Substitutions in a nanobody modelled against an archaeal AsnC/Lrp protein

The target is an AsnC/Lrp ligand binding domain-containing transcription regulator from a Candidatus Bathyarchaeota archaeon.

Target sequence: MASAFVVIKVENREVEKVYADLVALSEVTEAHVIDGIYEVFLLVSTETMSAIEELVQKQIEQIEGVISTLTLIILDPDSKSTSEEIPLATAI

Starting nanobody (VHH), 113 residues: DVQLVESGGGLVQPGGSLRLSCAASESSLSSYNMAWYRQGPGEQRELVAVIFIGGAAQYADSVKGRFTISRDNAKNMVYLLMSNLRPEDTAVYYCNRGSRGPWGQGTQVTVSS

Predicted complex (target, then binder):
């Protein structure tokens, strides 16, 4: 089980539509419209860290109105990490 | 193939309350984020409320404090409790698994004095 925060920059006037598309993804366990540099904050959960990257690149970033994302991987402090296979963050 | 059936709509005066129900016949709703949408005359369908798999809920600004989404996984049901209804809440209301999948017939809510 892998988790991440994903913050999403959305085109003006598209936030409601993008939010609705995001909550349709079963990997999304929380979603909030926020006021700041980014417009939507997600908590996502997947089977593997590579599945987080797939979710972001192939589903979230493909939603019409999404300008960019930032992914913050949540690390389990007790895990023995071999995380060299997966980028820990995606900028822009 | 999931079929969702909405019910509980009707005619109500401003300030009134209604509870909408969403039932599925073939699959467990507990595996999905579930949402209520509405569509007024000549308008696009808009998200009203969502309940996530873990039980958290989120609402459109226009209904915050007045509407409550809930689910009962044992009965395989999702509900929308609507309080302090206003004429602008008049719409056909739909439930769905997010914004995807087939839409049901919906249930008409009419708020009129």
């Amino acid at each position: 089980m892998a988790s991440a925060f994903v913050v999403i920059k959305v085109e003006n006037r598209e936030v409601e539509k993008v939010y609705a598309d995001l909550v349709a993804l079963s990997e999304v366990t929380e979603a909030h419209v926020i006021d700041g540099i980014y417009e939507v904050f997600l908590l996502v959960s997947t089977e593997t860290m590579s599945a987080i990257e797939e979710l972001v690149q192939k589903q979230i970033e493909q939603i019409e109105g999404v300008i960019s994302t930032l992914t913050l991987i949540i690390l389990d402090p007790d895990s023995k990490s071999t995380s060299e296979e997966i980028p820990l963050a995606t900028a822009i | 193939d999931v079929q969702l059936v909405e019910s509980g709509g009707g005619l109500v005066q401003p300030g009134g309350s209604l509870r909408l129900s969403c039932a599925a016949s073939e699959s467990s709703l507990s595996s999905y984020n579930m949402a209520w949408y509405r569509q007024g005359p000549g308008e696009q369908r808009e998200l009203v409320a969502v309940i996530f798999i873990g039980g958290a809920a989120q609402y459109a600004d226009s209904v915050k404090g007045r509407f409550t989404i809930s689910r009962d996984n044992a009965k395989n049901m999702v509900y929308l409790l609507m309080s302090n209804l206003r004429p602008e809440d008049t719409a056909v209301y739909y439930c769905n698994r997010g914004s995807r999948g087939p839409w049901g017939q919906g249930t008409q809510v009419t708020v009129s004095s």

The site on the target runs from a helix (Y19, A20, D21, V23, A24) through a loop (L25, S26, V28) into a strand (T29 to H32). The binder meets it with N33 in CDR1, L47 in the framework, V50, F52 and Q58 in CDR2, and S99 and R100 in CDR3. Numbering is sequential along each chain and follows no antibody scheme. Every structure and outcome here is a computational prediction, and nothing is measured. Each mutant is built on the working design, the best so far, and compared with it.

The first mutant is F52Y+Q58Y. Binder F52 lies across target V23 and V28 to A31, and binder Q58 hydrogen bonds to target H32. Against the working design, predicted binding is far weaker. The mutant has no reliable placement on the target. A hydroxyl added to a close-fitting ring may be hard to accommodate, but the tyrosine at 58 could also be responsible.

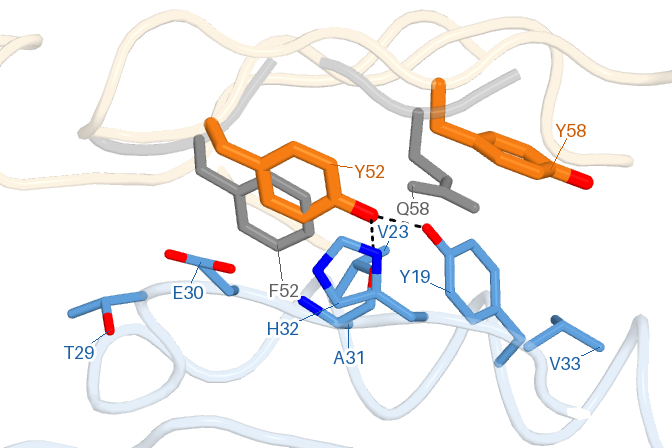
F52Y+Q58Y near target Y19, V23 and T29 to V33, with old side chains in gray, new ones in orange and target residues in blue. In every panel, a dashed line is a polar contact in that particular model; the discussion ignores those that don't recur across predictions.

N33T changes the binder asparagine that hydrogen bonds to the backbone of target V23, L25 and V28. With threonine in place, the binder is predicted to bind much more loosely, and its position becomes uncertain. An asparagine amide can donate and accept several hydrogen bonds at once, which a short, branched side chain with one hydroxyl probably cannot match.

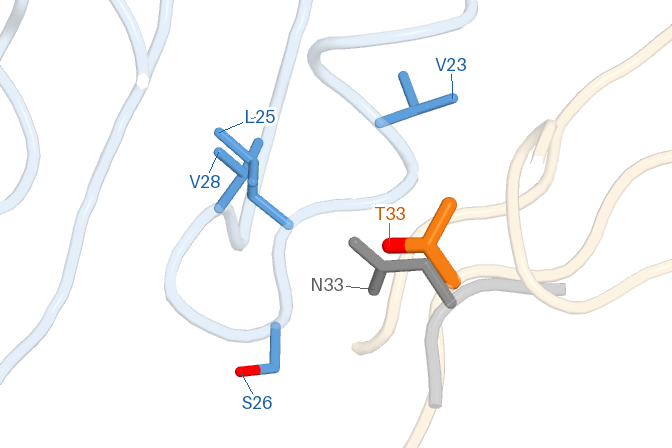
N33T beside target V23, L25, S26 and V28.

S99P replaces a CDR3 serine that hydrogen bonds to target D21. Predicted binding strength is higher than for the working design, and S99P is carried forward. The proline rests against target A20 and D21. Its compact ring likely suits the helix surface and may stiffen CDR3, outweighing the lost hydrogen bond.

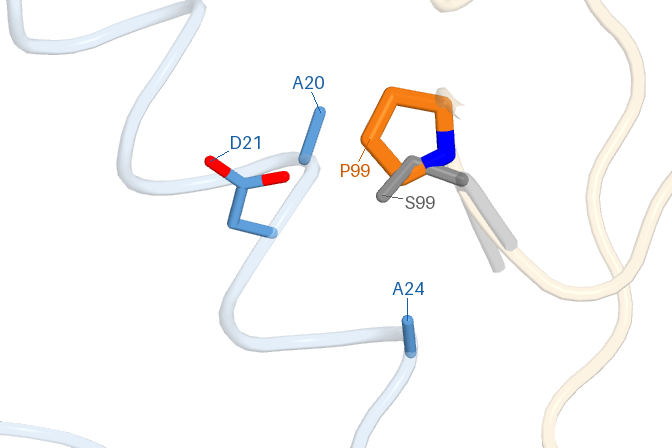
S99P beside target A20, D21 and A24.

I53N+P99K changes binder I53, which contacts target S26, and the new proline at target A20 and D21. The predicted advantage goes to the working design by a wide margin. No dependable complex emerges. Lysine could in principle pair with target D21, but two nonpolar contacts are given up together, and either loss may matter.

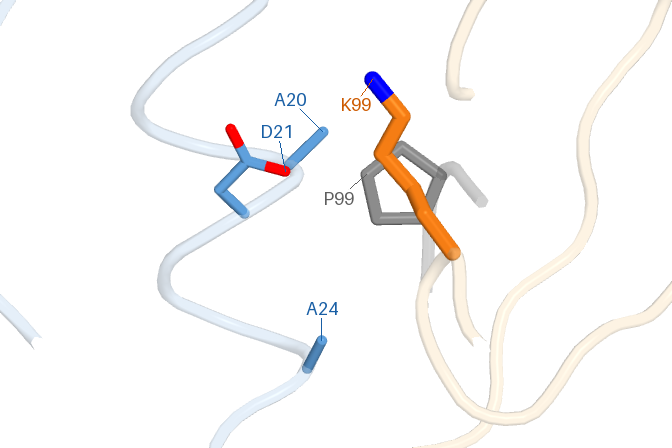
P99K laid onto the working design's pose, near target A20, D21 and A24.

F52L+P99D alters the ring spanning target V23 and the strand, along with the proline on the helix. With both in place, modelled binding is much looser, and the binder finds no settled position. Leucine offers less surface than phenylalanine, and aspartate would bring a negative charge toward target D21, so both are plausible causes.

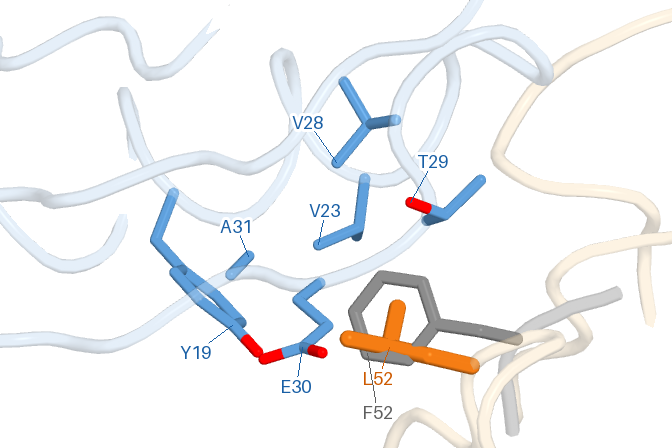
F52L among target Y19, V23 and V28 to A31.

P99Y alone puts a large aromatic where proline meets target A20 and D21. Predicted strength falls far below that of the working design. The tyrosine only grazes target A20, D21 and A24. Binder Q58 gains hydrogen bonds to target Y19 and the A31 backbone, without rescuing the result. Position 99 seems to benefit from proline's close fit or rigidity, which bulk does not replace.

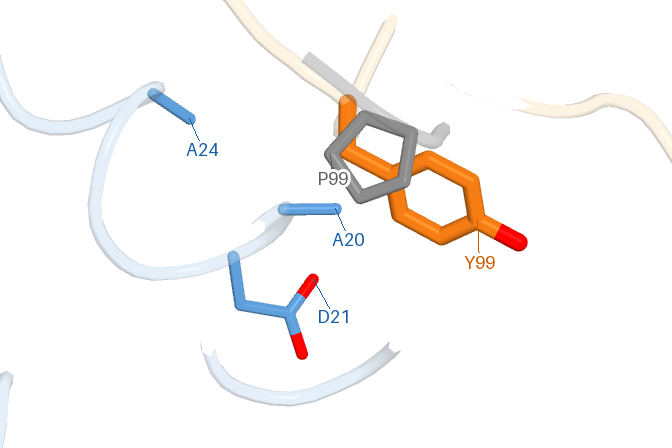
P99Y beside target A20, D21 and A24.

V50F+F52R changes two binder residues that both touch target V23, with F52 also reaching the strand. The comparison strongly favors the working design in predicted binding. The mutant cannot be placed with confidence. A ring at 50 may crowd target V23, while arginine brings charge to a largely nonpolar contact, even with target E30 nearby.

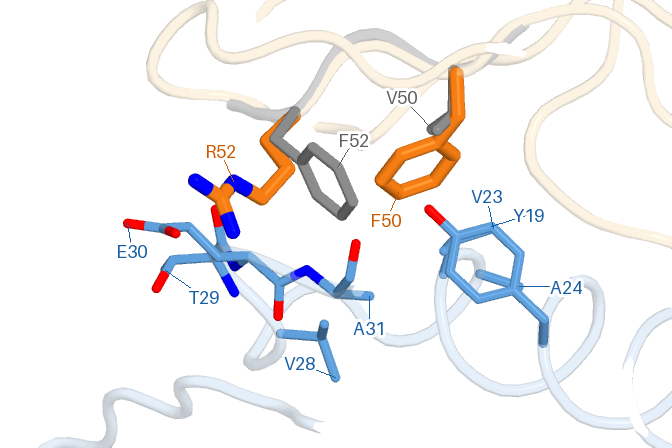
V50F+F52R laid onto the working design's pose, near target Y19, V23, A24 and V28 to A31.

N33D keeps the shape of the asparagine bonded to the backbone of target V23, L25 and V28, but makes it an acid. The binder is expected to hold the target much more loosely, and no clear binding mode appears. Aspartate lacks the amide's donor hydrogens and would probably face backbone carbonyl oxygens with a negative charge. Together with N33T, this suggests that the amide itself matters.

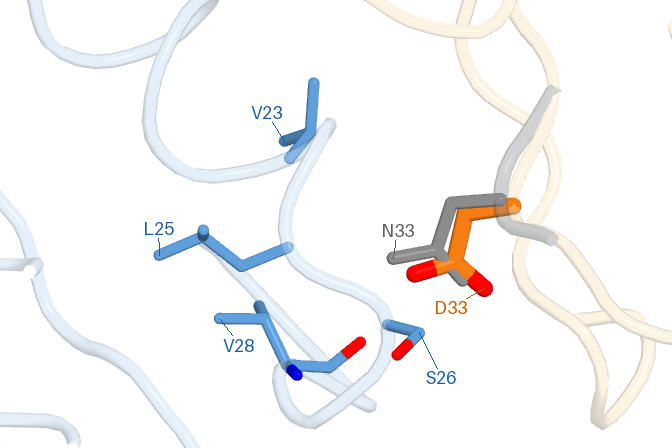
N33D laid onto the working design's pose, near target V23, L25, S26 and V28.

I53F enlarges the binder side chain that lies against target S26. Computed binding strength is far lower than for the working design, and the docking is unreliable. The ring may be too big for this spot on the target loop, or CDR2 may depend on isoleucine for its shape. The single original contact does little to explain so large a loss.

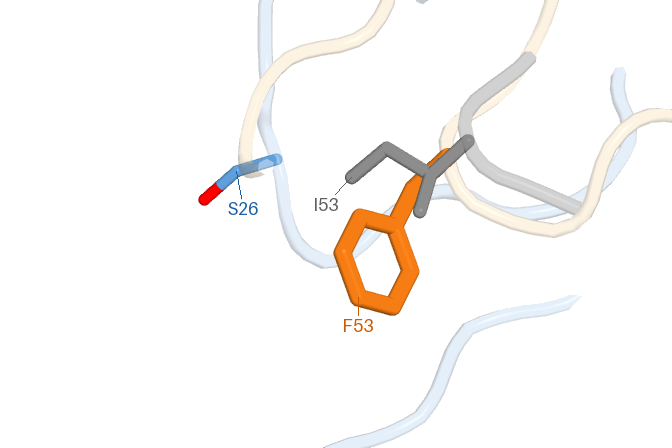
I53F beside target S26.

R97Q+P99D changes binder R97, which brushes target V23 and A24, and the proline at target A20 and D21. The working design keeps a large predicted advantage. Binder Q97 brushes only target A24, binder R100 gains contact with that alanine, and binder D99 sits close to target D21. Repulsion between the two acids is a likely cost, although R97Q also removes a positive charge and is not tested alone.

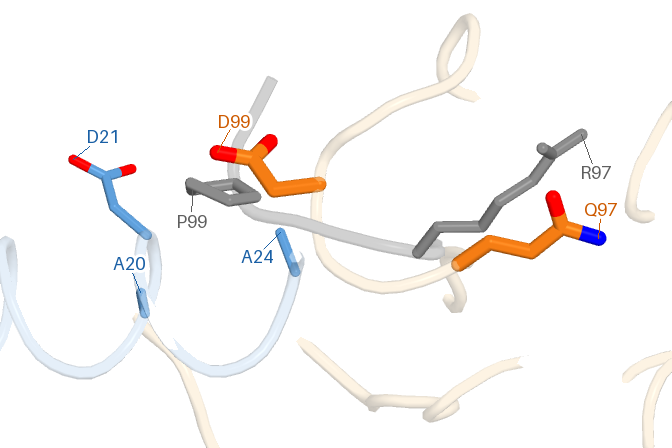
R97Q+P99D near target A20, D21 and A24.

F52L+R100P changes the ring over target V23 and the strand, plus binder R100, which in the working design forms a salt bridge with target D21 while lying near the like-charged target K17. With this pair, predicted binding is much looser, and the complex is poorly defined. The smaller side chain at 52, the lost salt bridge and a second consecutive proline in CDR3 could each contribute.

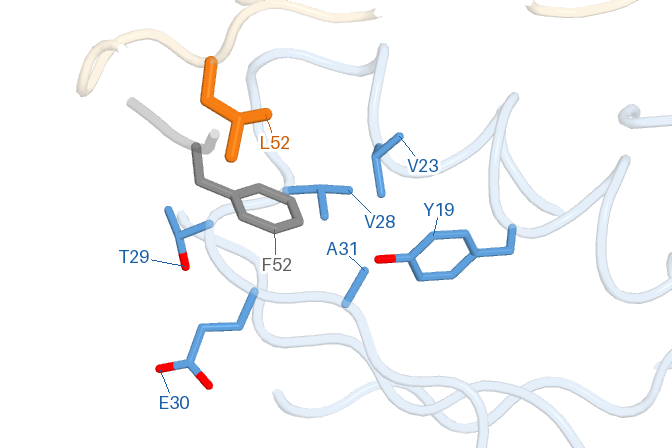
F52L with target Y19, V23 and V28 to A31 around it.

N33K+P99L replaces the amide bonded to the target loop's backbone and the proline at target A20 and D21. Predicted strength is far below the working design's, with no trustworthy arrangement of the two chains. Lysine can donate hydrogen bonds but is probably too long for the asparagine's place, and leucine lacks proline's backbone constraint. Their effects cannot be separated.

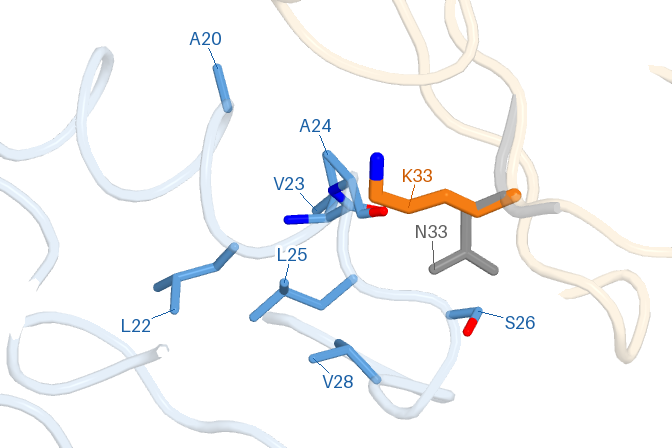
N33K laid onto the working design's pose, near target A20, L22 to S26 and V28.

V50I+R100K makes two conservative changes, to the valine touching target V23 and the arginine paired with target D21. Predicted binding favors the working design by a large margin. Binder I50 still contacts target V23, while binder K100 only skims target D21. Binder Q58 again picks up hydrogen bonds to target Y19 and the A31 backbone. The weakened charge pair or crowding from the extra carbon at 50 may be at fault, but the contacts do not settle which.

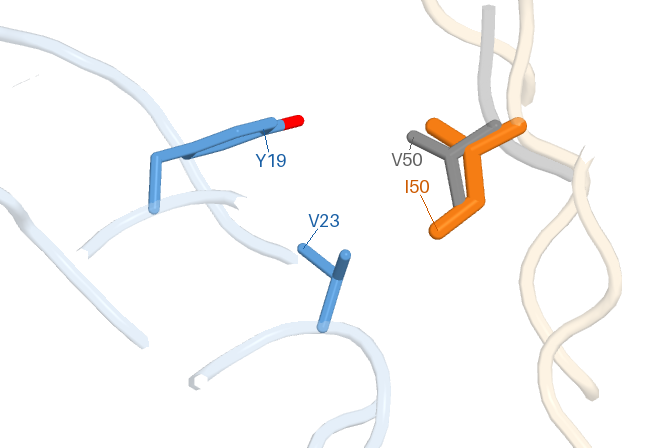
V50I beside target Y19 and V23.

Q58N+G101A shortens the glutamine bonded to target H32 and adds a methyl at a CDR3 position with no steady target contact. With these in place, the binder is predicted to bind more tightly, and both join S99P in the working design. Binder N58 hydrogen bonds to target Y19 and the A31 backbone, while binder A101 still makes no lasting contact. The shorter amide may bridge helix and strand with less flexibility to lose. However, Q58 makes the same bonds in two losing mutants, and A101 could help by shaping CDR3, so neither substitution gets sole credit.

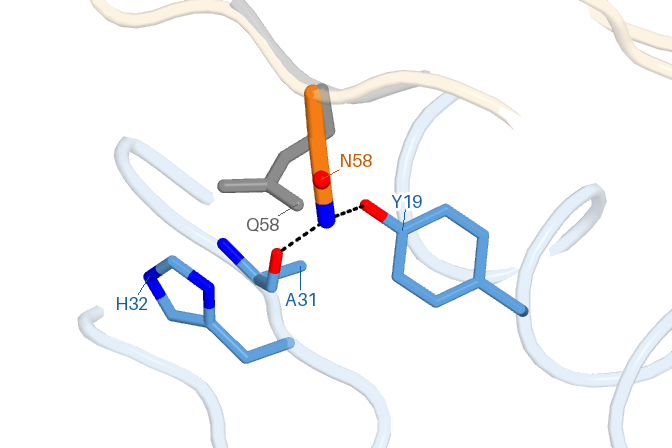
Q58N beside target Y19, A31 and H32.

F52Y+R100S changes the ring across target V23 and the strand, and an arginine that now only lightly touches target D21. Modelled binding strength is far lower than for the working design, and the binder's location is left unresolved. Both mutants containing F52Y behave this way, which casts suspicion on the hydroxyl, though this one also loses a positive charge.

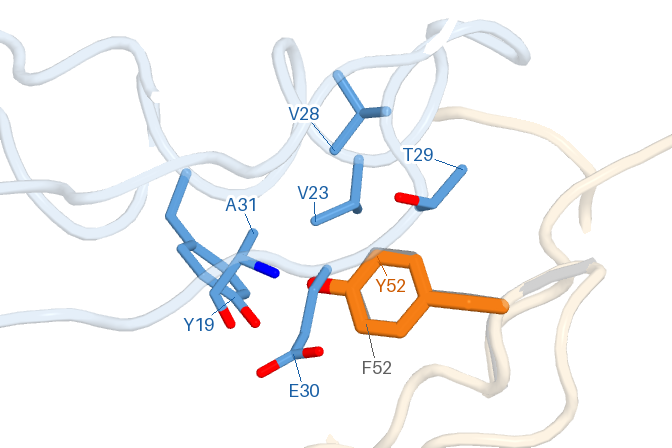
F52Y laid onto the working design's pose, near target Y19, V23 and V28 to A31.

N58R replaces the asparagine bonded to target Y19 and the A31 backbone. The predicted advantage stays with the working design, by a plain but not large margin. The arginine keeps the backbone bond and leans against target H32, but loses the bond to target Y19. A short amide appears better suited to reaching both partners.

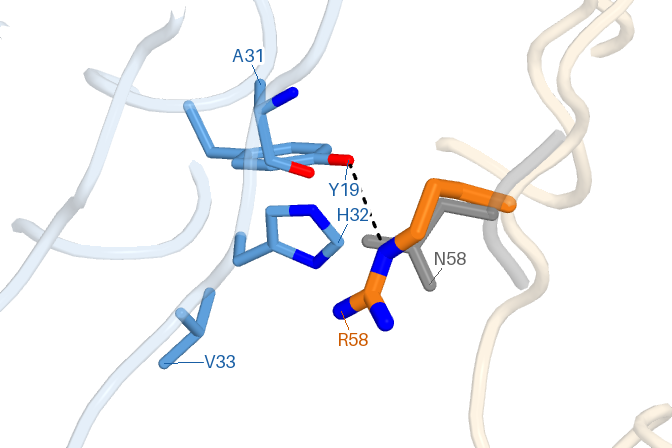
N58R beside target Y19 and A31 to V33.

F52L+A56T changes the ring on target V23 and V28 to A31, and binder A56, which lightly meets target T29 and E30. The resulting binder is predicted to bind much more loosely. Binder L52 keeps target V23, E30 and A31 but loses V28 and T29. Binder T56 just reaches target H32, and binder V50 and N58 gain packing against target Y19. All three F52L mutants fare badly, which suggests that leucine covers too little of this patch, although it is never tested alone.

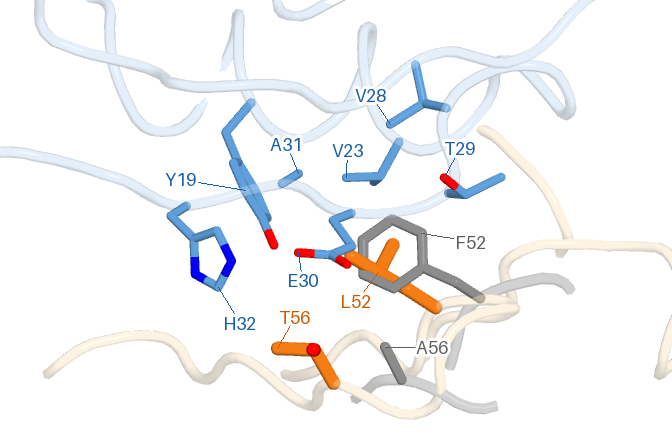
F52L+A56T near target Y19, V23 and V28 to H32.

A56V+R100K changes two light contacts, the alanine's with target T29 and E30 and the arginine's with target D21. Predicted strength is about level with the working design, which is kept unchanged. Binder V56 sits more firmly against target E30, and binder K100 grazes target D21 as arginine does. Lysine seems tolerable here, which hints that V50I was the larger cost in V50I+R100K, though the background and accompanying substitution differ.

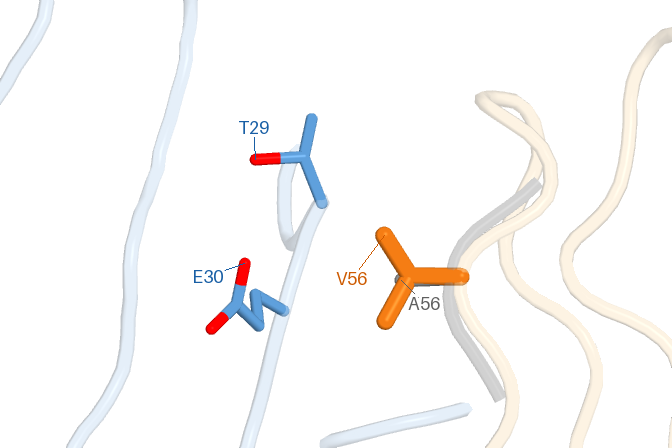
A56V beside target T29 and E30.

G54P+A57T changes two CDR2 residues, neither in steady contact with the target. The predicted advantage goes to the mutant, and both substitutions are carried forward. Binder P54 now rests on target T29, and the unchanged binder A56 settles against target E30, while binder T57 has no lasting contact. Trading glycine for proline may fix the turn in a useful shape as well as adding surface, but an indirect contribution from T57 cannot be excluded.

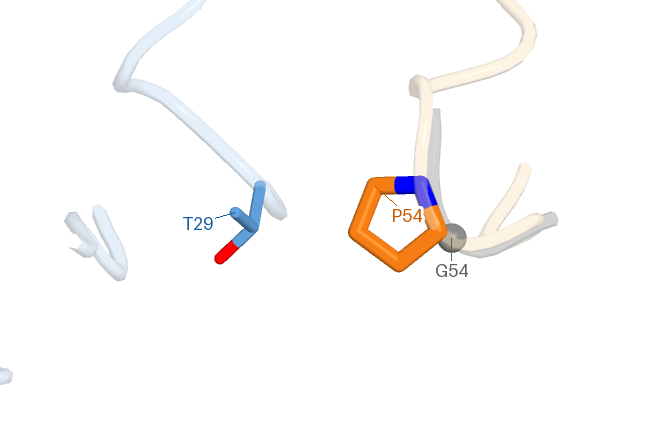
G54P beside target T29.

The best design overall carries G54P+A57T+Q58N+S99P+G101A. It is predicted to bind far better than the starting nanobody, and its interface is modelled with confidence.

Final sequence: DVQLVESGGGLVQPGGSLRLSCAASESSLSSYNMAWYRQGPGEQRELVAVIFIPGATNYADSVKGRFTISRDNAKNMVYLLMSNLRPEDTAVYYCNRGPRAPWGQGTQVTVSS

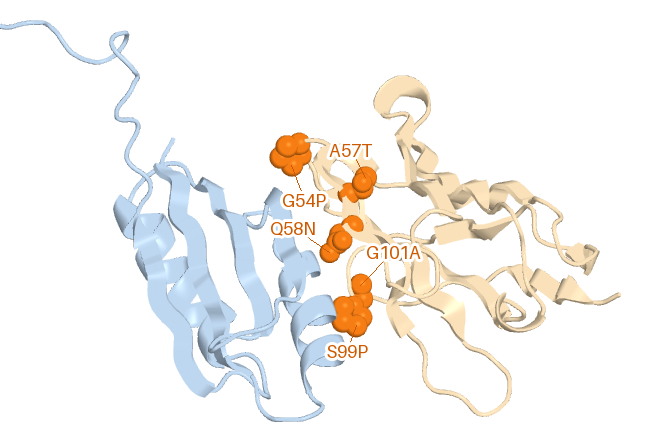
The whole final complex, with the target in pale blue, the binder in pale orange and side chains that differ from the start as orange spheres.

For this target, the predictions favor an asparagine at binder position 33 to hydrogen bond with the backbone of target V23, L25 and V28, and a phenylalanine at 52 to cover target V23 and V28 to A31. Nonpolar side chains of modest size surround them, with binder L47 on target Y19 and A20, binder V50 on target V23 and binder I53 on target S26. Along the strand, the favored design has proline at 54 on target T29, a small residue at 56 on target E30, and a short amide at 58 linking target Y19 to the A31 backbone. On the helix, the predictions favor proline at 99 against target A20 and D21. A positive side chain at 100 also appears suitable, and the final arginine forms a salt bridge with target D21.

The predictions argue against replacing binder N33 or F52 even with close relatives, although the evidence at 52 comes entirely from double mutants. They also disfavor aromatic bulk at 53 or 99, arginine at 58 and, less certainly, a larger residue at 50 or an acid facing target D21.